# Mutating a nanobody against CsgH

The target is CsgH, a curli-like amyloid fiber formation chaperone from an unclassified Rhizobium.

Target sequence: MNSRTLFGTTDDTRIKACGIAVLGTDWAEFSPFIQAADDFNGSFEIGVVKTSRSGTSQTRQTNRIHVGVFAGTQIRLDRPASVALQMKVMDETGKVVCHLAQSIELDAASNL

Starting nanobody, numbered sequentially along the chain: EVQLVESGGGLVQAGGSLRLSCVASGISISRSILAWYRQPPGNERDWVATIVFDATKYADSVKGRFTVSRDNAKNTLYLQMNSLEPEDTATYYCWDLLHRIWGQGTLVTVSS

Predicted starting complex, target first:
């Protein structure tokens, strides 16, 4: 099982951890996660741009959230690939409480 | 059914060390997002650390003193606590974010 965790940046004490969990080899799932106070409600948006020999693909997902892990976008990886990730988590007032913008390089199956 | 069982708590003198275990059943910890929390006597449950696959994040109050690890073969999460202080006295719980399941807790008492 290949896996990688990308933690987001937060300066809000309600958020203990947030980010994107990346699982898989031939089919990778980019699953947002958030660990926050029990009374947290909000939304997230995530964007994934993959570039590889087969070209570029782009997906975006927006959903309401509580604390938890959410089913993420699955992308077929024709490794090697470059993946640009963007995520924002917002509270009920629209304040960004967690964000992530990072590119990762996915090479042969042993390296996520 | 999913269960988490903590153990390893006890009485320890300030400056000492203790290792807690959280044995999981009904899930594979290699695919889980797990956390340690603690509840000091008469207080709310406080976040201690989160592990997502091979990455960890710690509360500021325990950074450099506590280390989370796991043994996938034993399906066990560990919390190594070094340089213990009386303020670390609490019931320690493991938490599975995916299933939102708590263990029953293990008491750690740090005497001066």
């Amino acid at each position: 099982m290949n896996s990688r965790t990308l933690f987001g940046t937060t300066d809000d004490t309600r958020i203990k951890a947030c980010g994107i969990a990346v699982l898989g080899t031939d089919w990778a799932e980019f699953s947002p996660f958030i660990q926050a106070a029990d009374d947290f409600n909000g939304s997230f948006e995530i964007g994934v741009v993959k570039t590889s020999r087969s070209g570029t693909s782009q997906t975006r997902q927006t959903n309401r959230i509580h604390v938890g892990v959410f089913a993420g976008t699955q992308i077929r990886l024709d490794r090697p690939a470059s993946v640009a990730l963007q995520m924002k988590v917002m509270d009920e007032t629209g304040k960004v409480v967690c964000h992530l913008a990072q590119s990762i390089e996915l090479d042969a199956a042993s390296n996520l | 059914e999913v269960q988490l069982v903590e153990s390893g708590g006890g009485l320890v003198q300030a400056g000492g060390s203790l290792r807690l275990s959280c044995v999981a059943s009904g899930i594979s910890i290699s695919r889980s997002i797990l956390a340690w929390y603690r509840q000091p006597p008469g207080n709310e449950r406080d976040w201690v650390a989160t592990i997502v696959f091979d990455a960890t994040k710690y509360a500021d109050s325990v950074k450099g003193r506590f280390t989370v690890s796991r043994d996938n073969a034993k399906n066990t999460l560990y919390l190594q606590m070094n340089s213990l202080e009386p303020e670390d006295t609490a019931t320690y719980y493991c938490w599975d974010l995916l299933h939102r399941i708590w263990g029953q807790g293990t008491l750690v008492t740090v005497s001066s």

All structures and binding outcomes here are computed predictions, not measurements.

## Val52→Thr/Lys57→Glu

Is Val52→Thr/Lys57→Glu, in the nanobody's CDR2, tolerated without loss of affinity?

Result: No, predicted affinity falls. In the parent sequence, meaning the best design so far, Val52 makes a backbone hydrogen bond to target Thr5 and packs against target Thr5, Phe7 and Phe33. Lys57 lies against target Phe7 and Ala17 and hydrogen-bonds to the target's Lys16 backbone. The mutant has no reliable pose, but added polarity at 52 or the lost donor at 57 could be responsible.

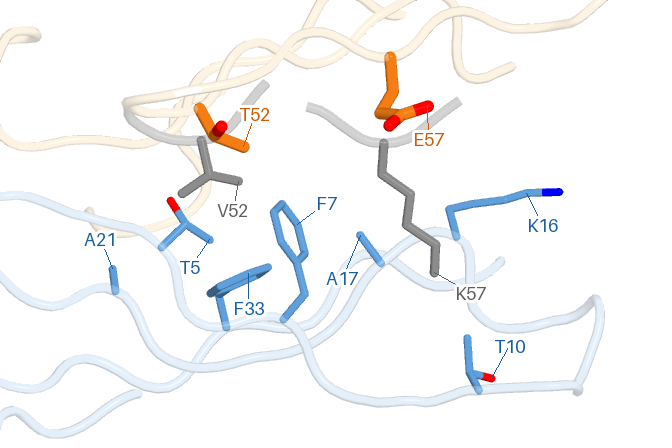
Val52→Thr/Lys57→Glu near target Thr5, Phe7, Lys16 and Phe33, with old side chains gray, new ones orange and target residues blue. Throughout, dashed lines are the polar contacts of just the one model drawn; only those that persist from model to model count as bonds in the text.

## Val52→Trp/Arg100→Leu

Would Val52→Trp/Arg100→Leu disrupt binding to the target?

Result: Yes, modelled binding weakens, and the starting design remains the parent. Arg100 in CDR3 only grazes target Val67 and Gly68, whereas Val52 is well packed in a space that may be too small for tryptophan. With the mutant's placement uncertain, neither mutation can be singled out.

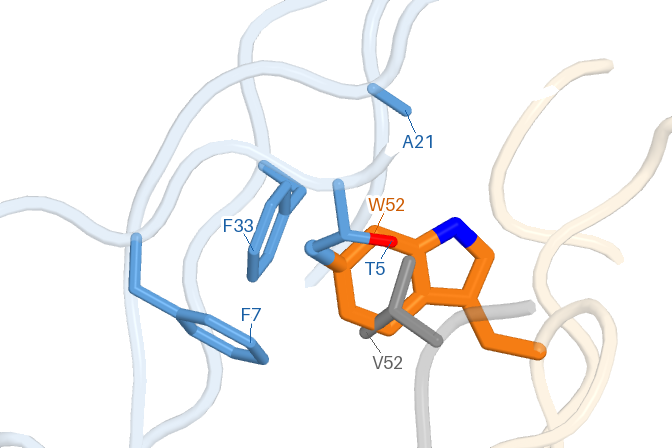
Val52→Trp beside target Thr5, Phe7 and Phe33.

## Phe53→Gln/Leu98→Lys

Does Phe53→Gln/Leu98→Lys raise, lower or preserve binding?

Result: It raises predicted binding and becomes the parent sequence. In CDR2, Gln53 gives up phenylalanine's contact with target Ser3, stays against target Ala21 and Leu23, and adds a hydrogen bond to the target's Val22 backbone. In CDR3, Lys98 loses leucine's contact with target Val69, which Arg100 picks up, and Leu97 leaves target Gly68. The new hydrogen bond may outweigh the lost packing.

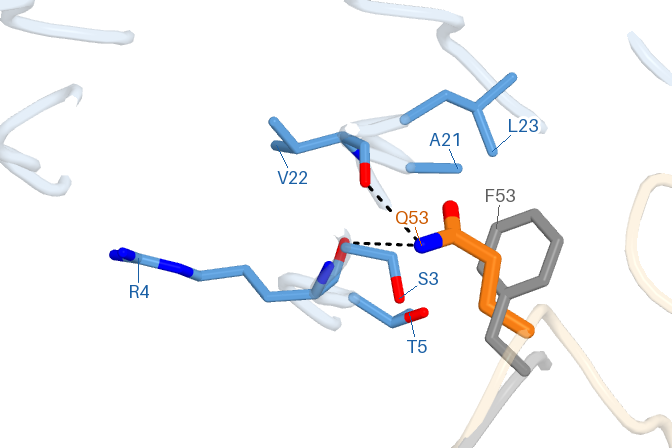
Phe53→Gln beside target Ala21, Val22 and Leu23.

## Ser28→Thr/Ala55→Gly/Leu97→Thr

Relative to the parent sequence, would Ser28→Thr/Ala55→Gly/Leu97→Thr be expected to raise or lower binding?

Result: Raise it, by a large predicted margin, and all three mutations carry forward. Where Leu97 touched target Val69, Thr97 packs against target Gln35, Val67 and Gly68. Gly55 only skims target Thr5 and Phe7, where alanine packed, and CDR1 position 28 has no lasting contact before or after.

Elsewhere, the binder's Ile33 gains target Gln35 and Gly68, and its Tyr37 gains target Ala37, while Gln53 loses its hydrogen bond and Arg100 leaves target Val69. Smaller side chains at 55 and 97 may let the nanobody settle differently, though their effects cannot be separated.

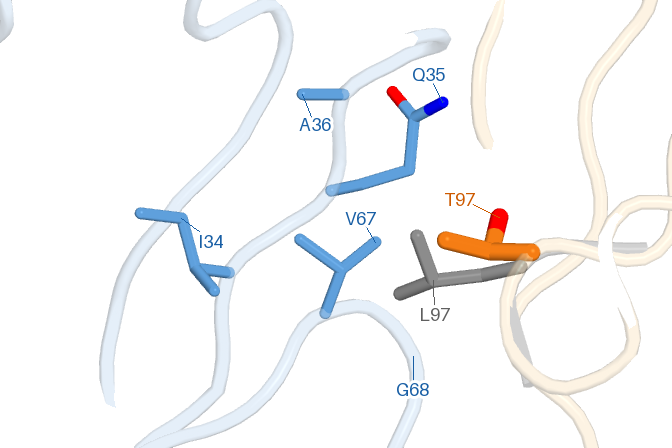
Leu97→Thr among target Gln35, Val67 and Gly68.

## Val52→Pro/Asp54→Gly/Thr97→Glu

Can the nanobody take Val52→Pro/Asp54→Gly/Thr97→Glu without losing affinity?

Result: No, predicted affinity drops sharply, and no dependable pose emerges. Proline lacks an amide hydrogen and could upset the backbone bond to target Thr5, a residue Asp54 only brushes. Glutamate may also be too long and charged for Thr97's place against target Val67 and Gly68.

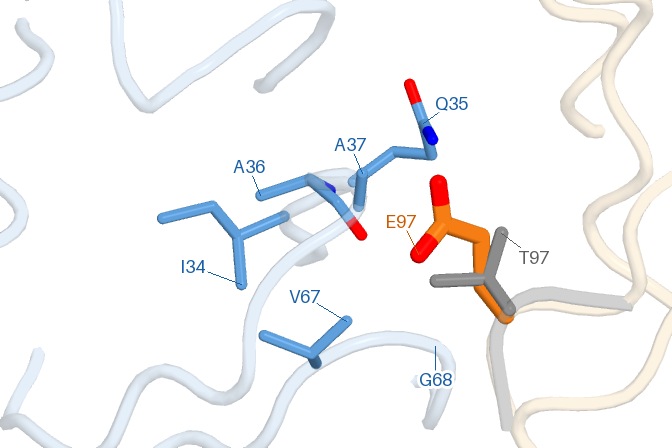
Thr97→Glu near target Gln35, Val67 and Gly68.

## Lys57→Tyr/Thr97→His

Would Lys57→Tyr/Thr97→His disrupt binding?

Result: Yes, severely, according to the prediction. Tyrosine may fail to reproduce lysine's flexible reach to the target's Lys16 backbone, and a histidine ring could crowd the spot beside target Gln35 that threonine fills. Both are inferences, since the mutant's position is unresolved.

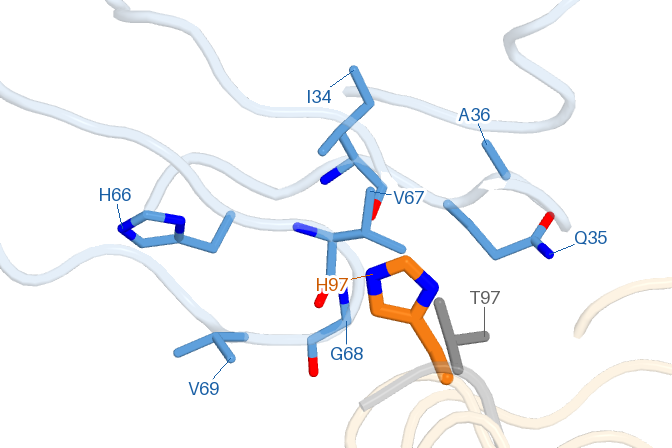
Thr97→His beside target Gln35, His66, Val67 and Gly68.

## Lys57→Val/Trp95→Tyr/Arg100→Ile

Does Lys57→Val/Trp95→Tyr/Arg100→Ile strengthen, weaken or preserve binding?

Result: It greatly weakens computed binding, leaving no trustworthy pose. In the parent's CDR3, Trp95 rests on target Ala37, while Arg100 now hydrogen-bonds to that residue's backbone and packs against target Asp38 and Asp39. Valine and isoleucine side chains cannot donate hydrogen bonds as Lys57 and Arg100 can, and tyrosine offers less surface than tryptophan, so each might contribute.

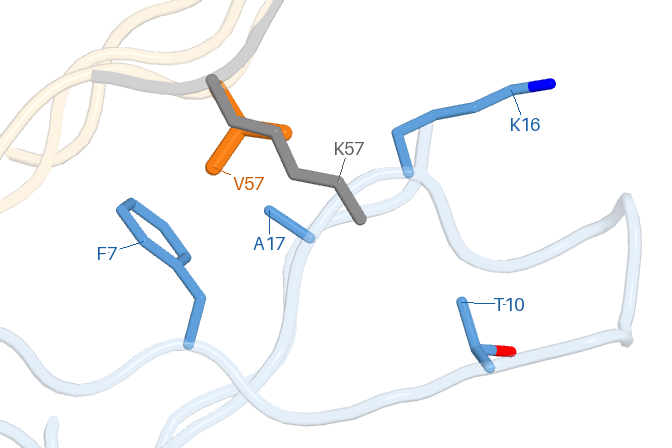
Lys57→Val near target Phe7, Lys16 and Ala17.

## Lys98→Thr/Arg100→Trp

Compared with the parent sequence, should Lys98→Thr/Arg100→Trp raise or lower binding?

Result: Lower it, with a large drop predicted. In this parent, Lys98 lies along target Gly68 and Val69. The mutant cannot be placed reliably, but threonine may be too short to reach that loop, and tryptophan removes a positive charge beside target Asp38 and Asp39.

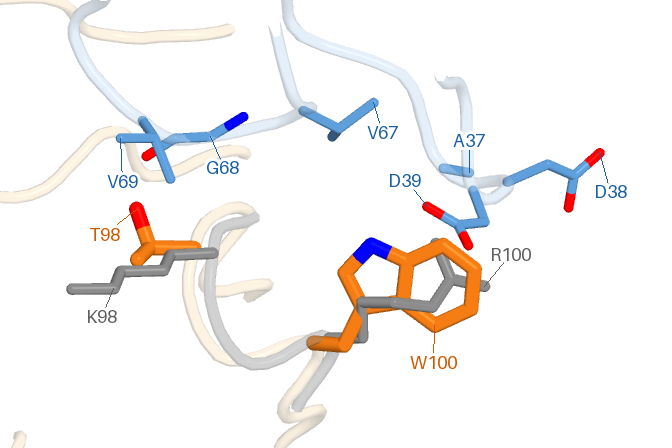
Lys98→Thr/Arg100→Trp near target Asp38, Asp39, Gly68 and Val69.

## Thr50→Leu/Thr56→Leu

Is Thr50→Leu/Thr56→Leu, in CDR2, tolerated without loss of affinity?

Result: No, modelled affinity falls steeply. Leu50 still touches target Gln35 but loses threonine's hydrogen bond to it and the packing against target Ala17. Position 56 only grazes target Phe7 either way. The binder's Tyr37 and Trp95 also part from target Ala37, and its Lys98 from target Gly68, suggesting that a small hydroxyl-bearing residue at 50 helps seat the wider interface.

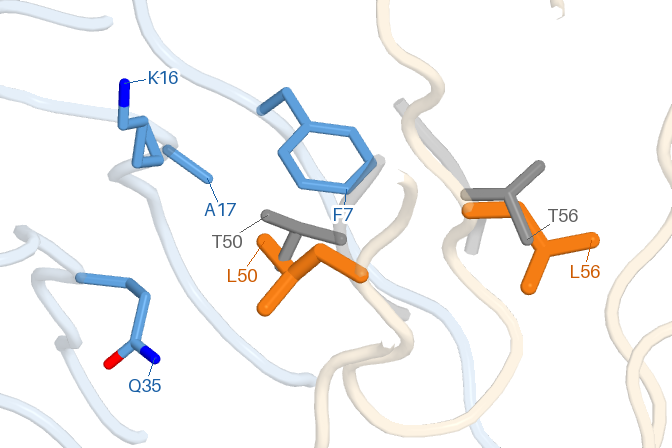
Thr50→Leu/Thr56→Leu beside target Phe7, Ala17 and Gln35.

## Ile33→Val/Thr50→Pro/Arg100→Tyr

Would Ile33→Val/Thr50→Pro/Arg100→Tyr disrupt binding?

Result: Yes, predicted binding is far weaker and the bound arrangement unclear. Ile33 in CDR1 nestles against target Phe33, Gln35, Gly68 and Phe70, a space valine may underfill. Proline removes the hydroxyl beside target Gln35, and tyrosine lacks arginine's charge near the target's aspartates. Any of these could matter.

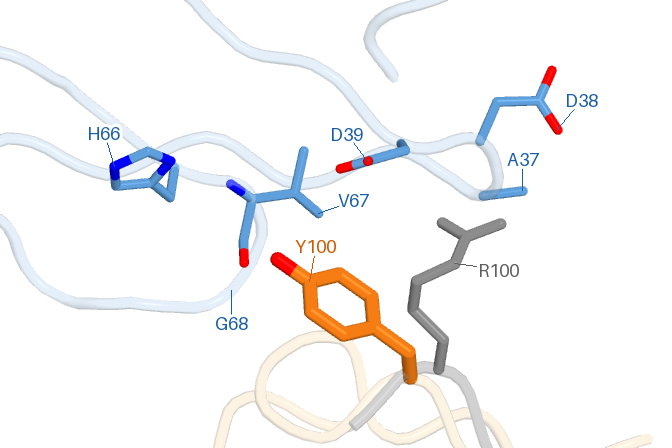
Arg100→Tyr near target Ala37, Asp38 and Asp39.

## Gln53→Gly/Gly55→Ala/Lys98→Tyr

Does Gln53→Gly/Gly55→Ala/Lys98→Tyr raise, lower or preserve binding?

Result: It lowers predicted binding greatly, with no convincing pose. The parent's Gln53 and Gly55 touch the target only lightly, so their contacts explain little. Moving the glycine may alter the shape of CDR2, or tyrosine may fit poorly where lysine meets target Gly68 and Val69.

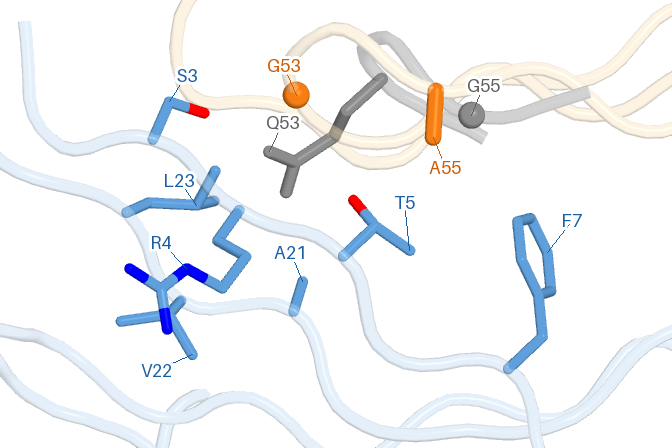
Gln53→Gly/Gly55→Ala near target Thr5, Phe7, Ala21 and Leu23.

## Ile33→Gly/Lys98→Tyr

Relative to the parent sequence, would Ile33→Gly/Lys98→Tyr raise or lower binding?

Result: Much lower binding is expected. Glycine removes the side chain that meets target Phe33 and Phe70, plausibly leaving a hydrophobic gap. However, the mutant's pose is uncertain, and Tyr98, shared with the previous mutant, may also contribute.

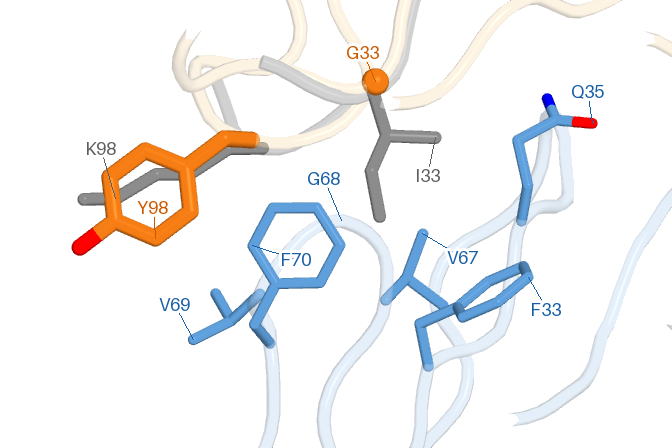
Ile33→Gly/Lys98→Tyr beside target Phe33, Gly68, Val69 and Phe70.

## Val52→Ala/Thr56→Ala

Is affinity retained with Val52→Ala/Thr56→Ala?

Result: No, the predicted loss is large, and the complex cannot be modelled with confidence. The parent's Val52 packs against target Thr5, Phe33 and Phe70, while Thr56 hardly reaches target Phe7. Lost hydrophobic bulk at 52 is the likelier cause, though it is not tested alone.

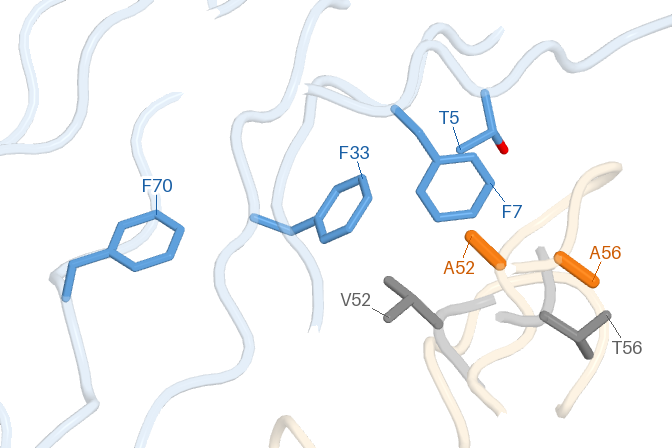
Val52→Ala/Thr56→Ala among target Thr5, Phe7, Phe33 and Phe70.

## Gln53→Phe/Lys98→Arg

Would Gln53→Phe/Lys98→Arg disrupt binding?

Result: No, it enhances predicted binding and becomes the parent sequence. Phe53 packs against target Ser3, Ala21, Leu23 and Phe70, replacing glutamine's glancing contacts, while Arg98 keeps lysine's contacts with target Gly68 and Val69. Gln53 was part of an earlier gain but has since lost its hydrogen bond, so an aromatic ring may now suit this largely nonpolar patch better. Arginine could share the credit.

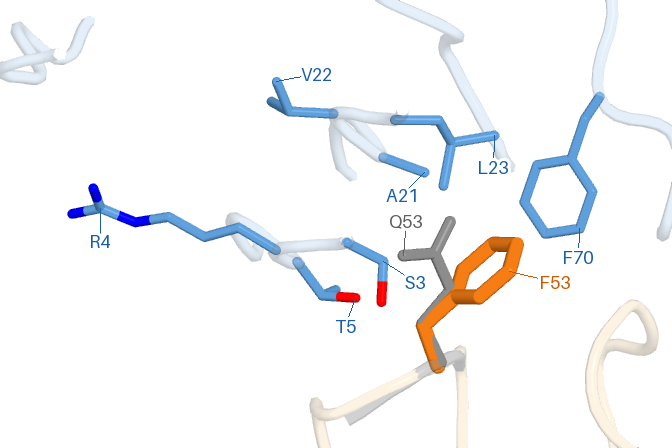
Gln53→Phe beside target Ser3, Ala21, Leu23 and Phe70.

## Phe53→Asn/Asp54→Ser

Does Phe53→Asn/Asp54→Ser raise, lower or preserve binding?

Result: It lowers computed binding. Asn53 merely skims the patch that phenylalanine covers. In this parent, Asp54 packs against target Arg4 and hydrogen-bonds to the backbone and side chain of target Thr5, whereas Ser54 makes only faint contact. Lost packing and lost hydrogen bonds probably both count.

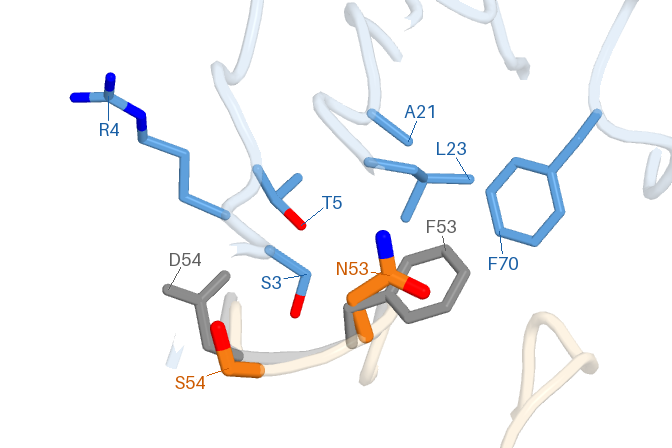
Phe53→Asn/Asp54→Ser near target Arg4, Thr5, Leu23 and Phe70.

## Val52→Lys/Phe53→Val/Arg98→Met

Against the parent sequence, would Val52→Lys/Phe53→Val/Arg98→Met be expected to raise or lower binding?

Result: Lower it, by a wide predicted margin. No reliable pose shows why, but lysine would bring a charge against target Phe33 and Phe70, valine would cover less of target Ala21 and Leu23, and methionine might not replace arginine along target Gly68 and Val69.

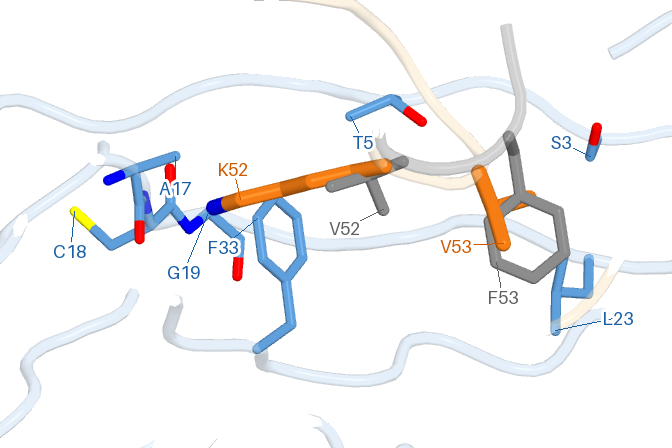
Val52→Lys/Phe53→Val near target Ser3, Thr5, Leu23 and Phe33.

## Ser28→Thr/Ala55→Gly/Leu97→Thr/Leu98→Arg

The best design is the Gln53→Phe/Lys98→Arg mutant, which restores the original Phe53 and carries these four net mutations. It is predicted to bind far better than the start, with a confidently modelled interface.

Final sequence: EVQLVESGGGLVQAGGSLRLSCVASGITISRSILAWYRQPPGNERDWVATIVFDGTKYADSVKGRFTVSRDNAKNTLYLQMNSLEPEDTATYYCWDTRHRIWGQGTLVTVSS

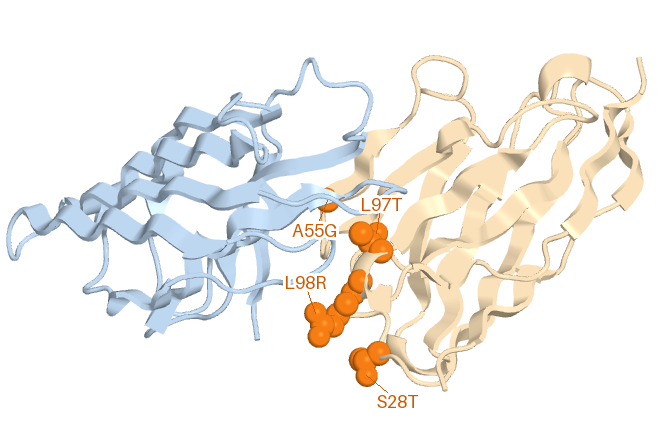
The final complex, with the target pale blue, the binder pale orange and side chains that differ from the start as orange spheres.

What does CsgH want from a binder?

The predictions favor a CDR2 fitted to the target's strands: compact, hydrophobic Val52 against target Thr5 and Phe33, aromatic Phe53 over target Ala21 and Leu23, and hydrogen bonds from Thr50, Asp54 and Lys57 to target Gln35, Thr5 and the Lys16 backbone, respectively. Hydrophobic Ile33 meets target Phe33 and Phe70. Framework Tyr37 and Trp47, never varied, contact target Gln35 and Lys16.

Along the target's loops, they favor Trp95 on target Ala37, a small Thr97 by target Val67, a long basic residue at 98 along target Gly68 and Val69, and Arg100 near target Asp39. They disfavor replacing Val52 or Lys57, shrinking Ile33, losing the hydroxyl at 50, enlarging Gly55 or Thr97, and removing the charge at 98 or 100. Because every mutant combines changes, these preferences for single positions remain inferences.